Interviewer: The target is a restriction endonuclease from Enterobacter: MSISSTENNVMEESLQSKADEVESSIRDIYSLASVQRDKVKGEILECLVQLHPDQFEEFCRIFLTKYGFLEMELTSRGRDGGIDVKGALKVCLSYMRVAVQCKKYSPSNKVGRRAISEFRGNITGEFEQGIFITTSSFTKEAAELSFKPSCVPIILIDGQQLSDFMIEKRIGVERELVELYNFEQDLLWV

The starting minibinder is: SREEAFEELLEKARNGEFTIDHLIELAEIMRDDPEAYRRYKRVRDEMGREWLEEQEREERRGR

Where do they meet?

Designer: The binder's second helix lies across a largely hydrophobic target surface that includes Y67, F69, L89, I155, I157 and F165. Its third helix reaches the target's loops around C92 and P149. Every structure and binding effect here is computed, not measured.

Interviewer: In the binder, G16 grazes the target's F147, while L23 rests on F69, L89, Q129 and I155. Would G16Y+L23T hurt binding?

Designer: Yes, the predicted loss is large, with no reliable pose. Small, polar threonine may cover that greasy patch poorly, though the loop tyrosine could also be responsible.

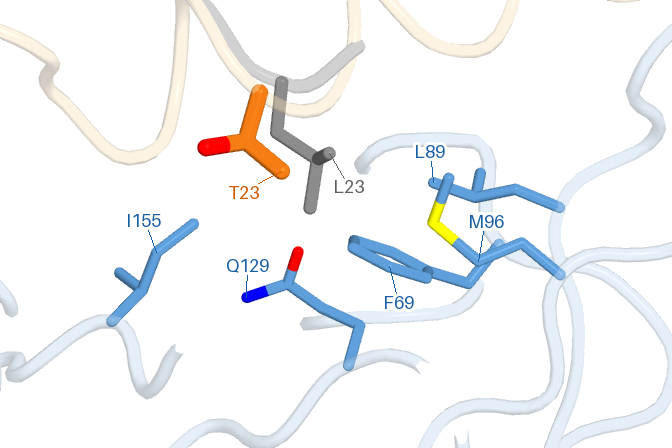
L23T overlaid on the earlier pose near F69, L89 and I155, with the old side chain gray, the new one orange and target residues blue. Throughout, dashed lines are the polar contacts of just the one model drawn; the text goes by what most predictions agree on, which may be fewer bonds.

Interviewer: Binder R31 leans on K90 and forms a backbone hydrogen bond with C92. What's the likely effect of G16P+R31N?

Designer: Likely no real change, so the template stays. P16 meets F147, and N31 bonds to the K90 and C92 backbone, but the binder's M30 and R44 lose hydrogen bonds, perhaps offsetting those gains.

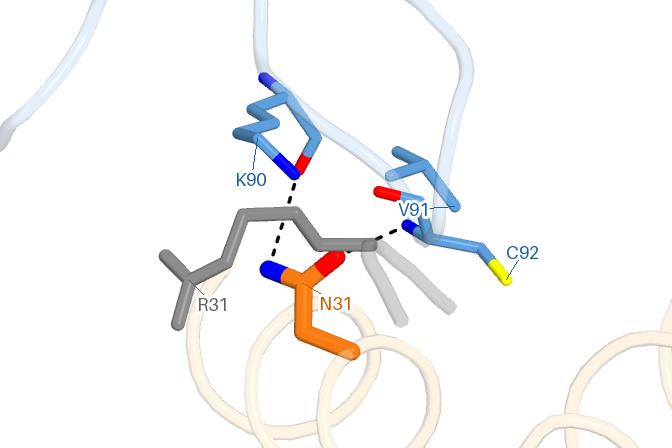
R31N beside target K90, V91 and C92.

Interviewer: Binder D33 has no lasting contact, and Y37 lies against V91 and C92. Does D33E+Y37H tighten or loosen the modelled complex?

Designer: Neither, and the template stays. E33 remains uninvolved, while H37 keeps V91, suggesting a smaller ring can serve.

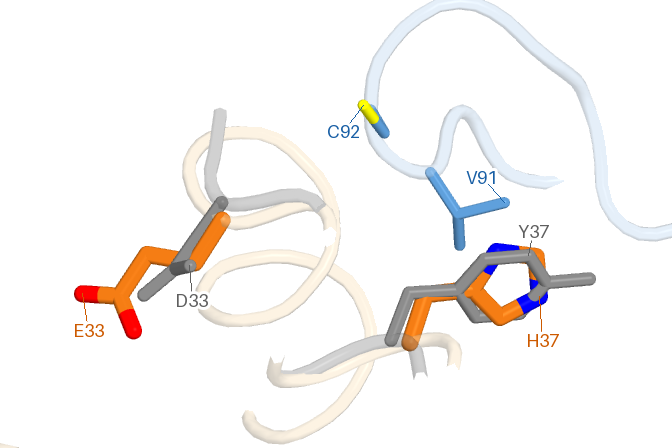
Y37H and D33E, with target V91 and C92.

Interviewer: Binder D21 hydrogen-bonds to Y67 but sits near the similarly charged E168, and I24 touches F69. Would D21T+I24L weaken the grip?

Designer: Yes, predicted binding falls, and the pose becomes uncertain. Any relief of repulsion may be outweighed by losing aspartate's hydrogen bond or isoleucine's fit.

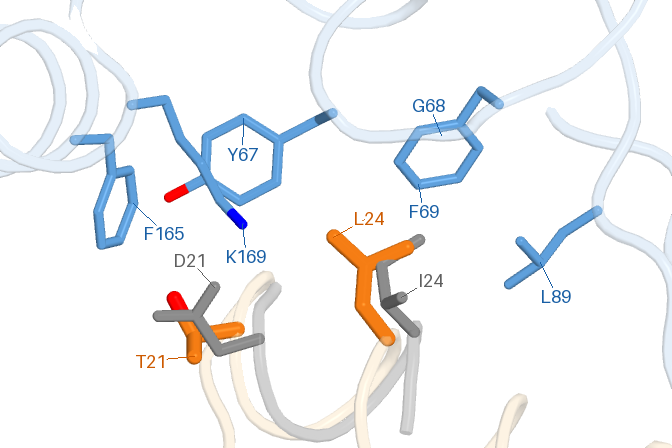
D21T and I24L near target Y67, F69 and F165.

Interviewer: Binder I20 nestles among Y67, F69, I157 and F165, and P34 touches C92. What should I20K+P34L do?

Designer: It likely costs a great deal of binding, and no dependable pose emerges. Burying lysine's charge among hydrophobic residues is a plausible cause, though losing proline may also disturb the third helix.

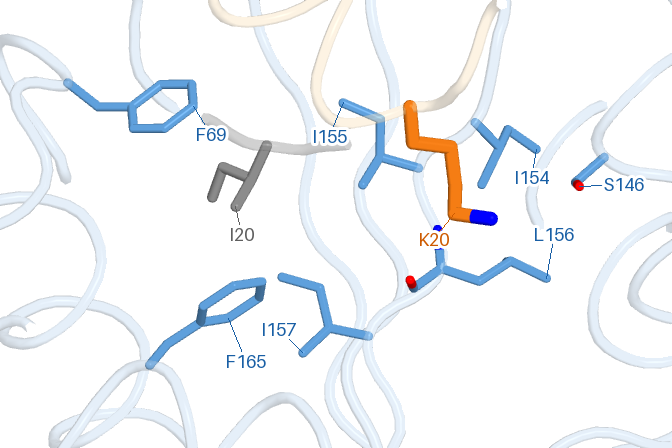
I20K overlaid on the earlier pose near target F69, I157 and F165.

Interviewer: Does I20F alone, in that same pocket, tighten or loosen the model?

Designer: It tightens it and becomes the template. Phenylalanine keeps isoleucine's partners and adds F63, L64 and I155. The larger ring apparently fills the pocket well enough to outweigh the binder's lost D21 bond to Y67.

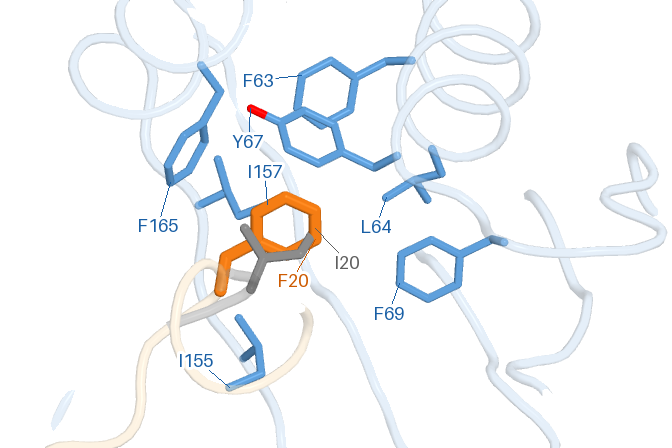
I20F among target F63, L64, Y67, F69, I155, I157 and F165.

Interviewer: Binder A13 skims F147, and A27 touches L89. Would A13R+A27W harm binding?

Designer: No, it is predicted to help, and both mutations join the template. R13 meets P153 and bonds to the E128 backbone. W27 spreads over G68 and L89 and bonds to the K90 backbone. The longer side chains seem to reach surface that alanine cannot, although the binder's M30 and R44 give up hydrogen bonds.

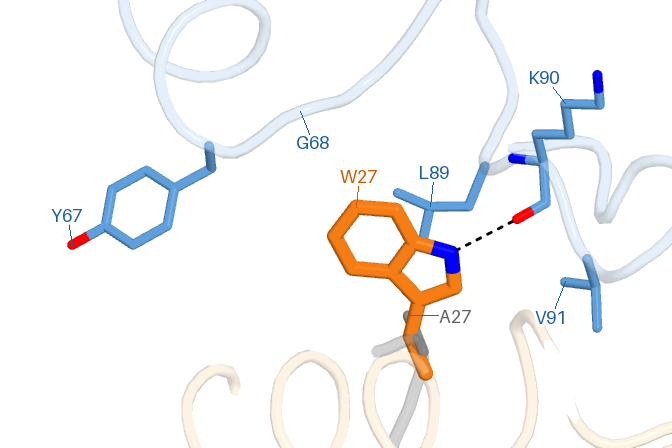
A27W near target G68, L89 and K90.

Interviewer: Binder Y37 now contacts V91, C92 and S94, hydrogen-bonding to the serine. What do you expect from Y37R?

Designer: Likely a large loss, without a trustworthy pose. Since histidine is tolerated in the earlier variant, V91 may prefer a ring to a flexible, charged chain.

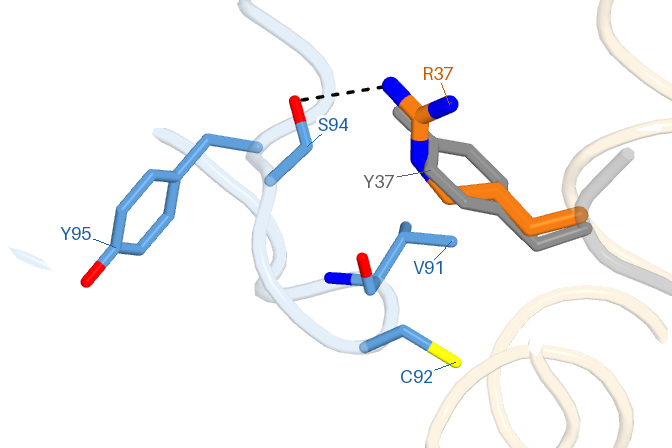
Y37R near target V91, C92 and S94.

Interviewer: Binder F18 rests on I155, and W27 covers G68 and L89. Which way does F18V+W27R move the modelled complex?

Designer: It loosens greatly, with no convincing pose. Arginine may suit the surface at L89 poorly, or valine may undersupport the binder's loop. This variant cannot separate them.

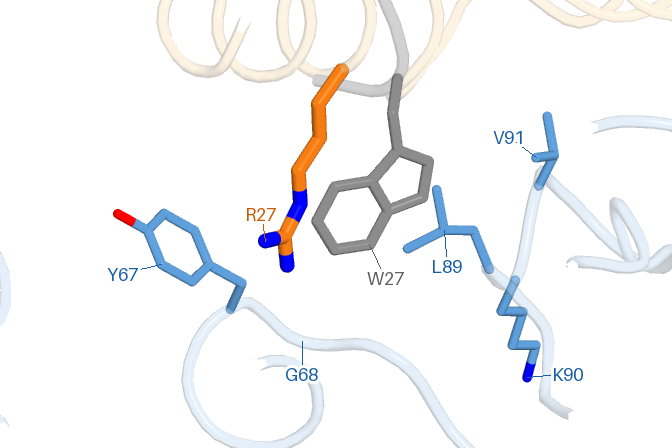
W27R overlaid on the earlier pose near target G68, L89 and K90.

Interviewer: Binder D32, in a loop, only brushes C92. Would D32I hurt?

Designer: Yes, predicted binding drops sharply. I32 makes no lasting contact, and the binder's D21 sits near E168 again. The contacts explain little, but aspartate may stabilize the turn between helices.

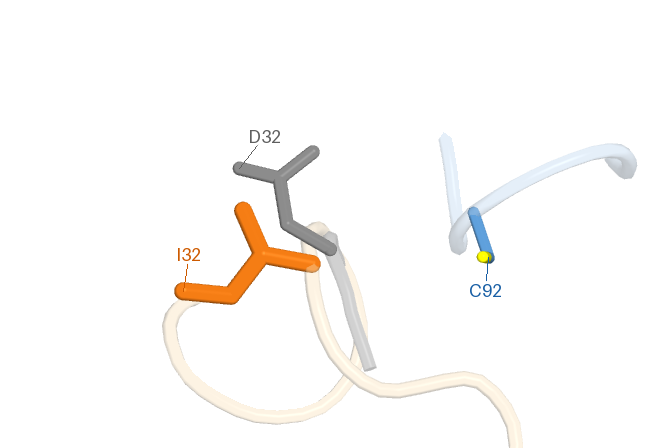
D32I near target C92.

Interviewer: Binder R14 grazes P149 and S150, while L23 now touches L89, M96, Q129 and I155. What's the likely effect of R14M+L23F?

Designer: Likely a loss. M14 makes no steady contact, and F23 merely keeps leucine's partners. The extra bulk may fit poorly, or the arginine may matter more than its contacts suggest.

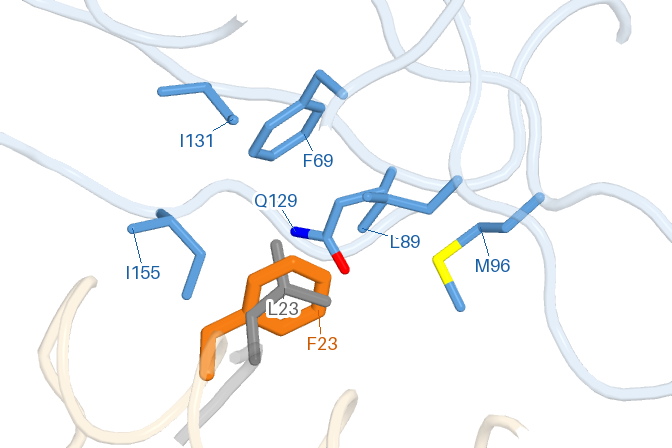
L23F among target L89, M96, Q129 and I155.

Interviewer: Binder F18 lies against I155, and G48 has no steady partner. Does F18M+G48E tighten or loosen the model?

Designer: It tightens it, making this the template. M18 only skims I155, while E48 reaches S150. Replacing glycine may also steady the third helix, but neither mutation is tested alone.

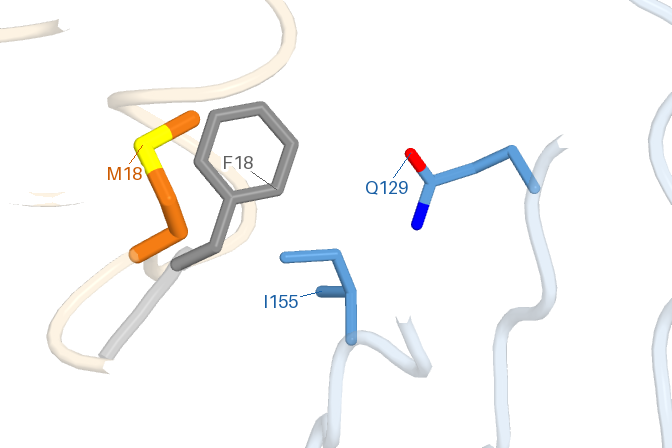
F18M near target Q129 and I155.

Interviewer: Binder R31 still pairs its backbone with C92. Would R31N by itself weaken binding?

Designer: Yes, greatly in the prediction, although N31 still bonds to the C92 backbone. The contacts don't explain it. Given the earlier neutral result alongside G16P, its effect seems to depend on the surrounding sequence.

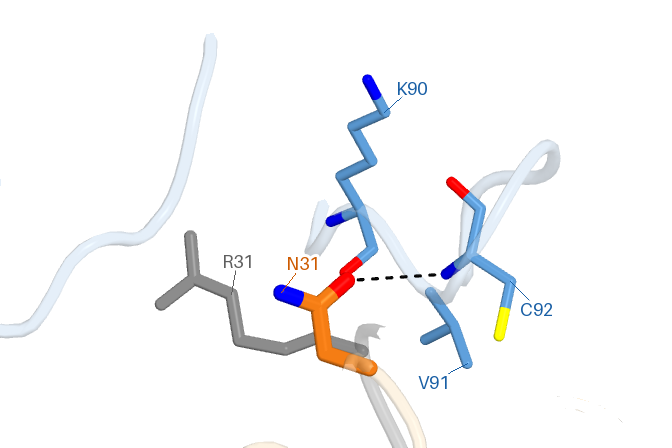
R31N beside target K90, V91 and C92.

Interviewer: Binder F20 occupies the pocket lined by F63, L64 and their neighbors. What would reverting it with F20I do?

Designer: It likely causes a large loss. Isoleucine no longer reaches F63, L64 or I155, and the binder's W27 leaves G68. D21 regains its bond to Y67, but filling the pocket appears to matter more.

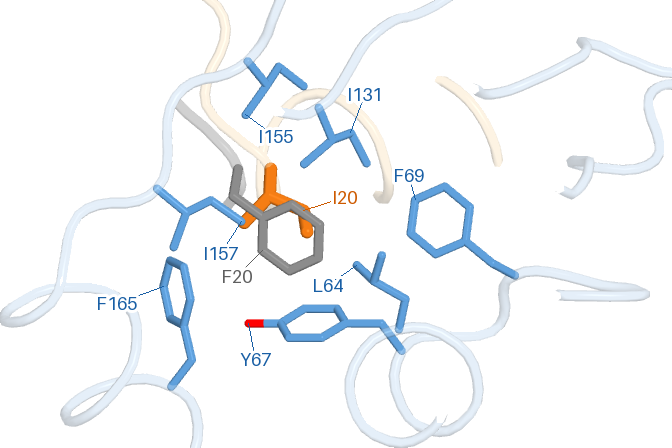
F20I among target L64, Y67, F69, I155, I157 and F165.

Interviewer: And F20I+W27A, which also replaces the tryptophan at G68, L89 and K90? Is the model tighter or looser?

Designer: Looser than the template. I20 again loses its extra reach, and A27 keeps only L89. Yet the drop is smaller than with F20I alone, so any benefit from tryptophan may depend on having F20.

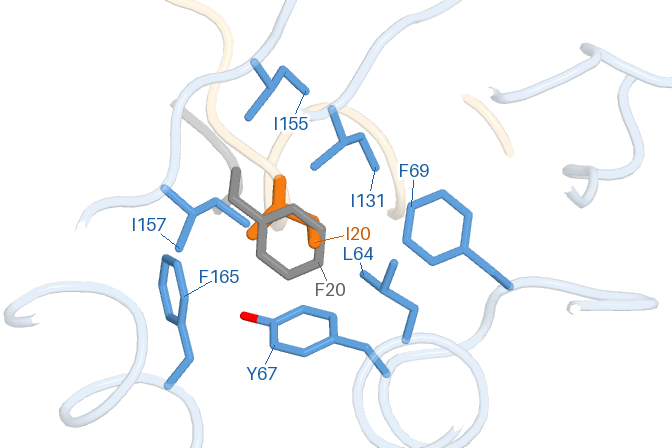
F20I near target L64, Y67, F69 and I155.

Interviewer: Binder D32 brushes C92, and E48 rests on S150. Would D32G+E48L hurt the grip?

Designer: Yes, the predicted loss is large. G32 still skims C92, while L48 touches C151 instead of S150. Losing aspartate could again unsettle the turn, though leucine may also suit this site less than glutamate.

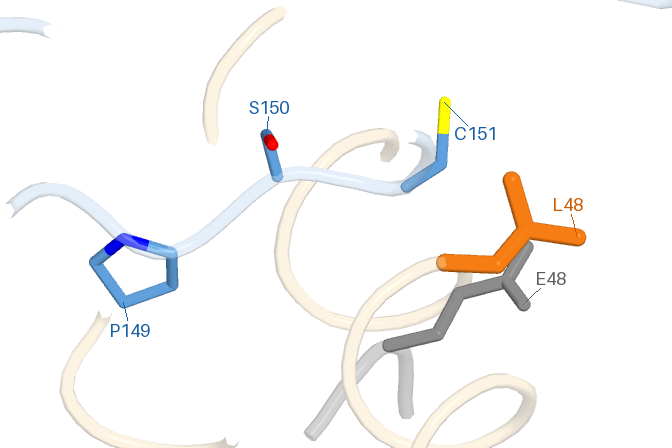
E48L near target P149, S150 and C151.

Interviewer: Which design comes out best?

Designer: The one carrying A13R+F18M+I20F+A27W+G48E, predicted to bind far better than the start, with a confidently modelled interface: SREEAFEELLEKRRNGEMTFDHLIELWEIMRDDPEAYRRYKRVRDEMEREWLEEQEREERRGR

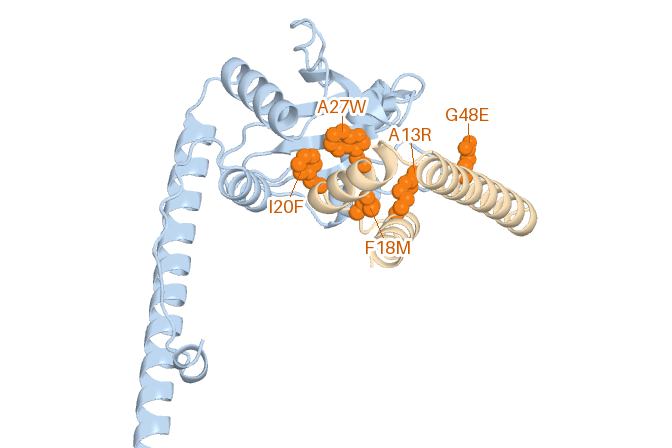
The final complex, with the target pale blue, the binder pale orange and side chains changed from the start as orange spheres.

Interviewer: So what does this target want from a binder?

Designer: Above all, the predictions favor phenylalanine at binder position 20, filling the pocket formed by the target's F63, L64, Y67, F69, I155, I157 and F165. Beside it, they favor medium-sized hydrophobic residues, L23 against I155 and I24 against Y67 and F69. W27 covers L89 and bonds to the K90 backbone, while R31 pairs with the C92 backbone and a ring at 37 meets V91. At the other end, R13 rests on P153, and M47, E48 and W51 line the loop around P149 and S150. The support for R13, M18, W27 and E48 comes from paired mutations.

The predictions argue against shrinking F20, putting arginine at 37, or replacing R31 or D32 in this design, even though D32 hardly meets the target. More tentatively, they discourage charged or small polar side chains at 20, 23 and 27.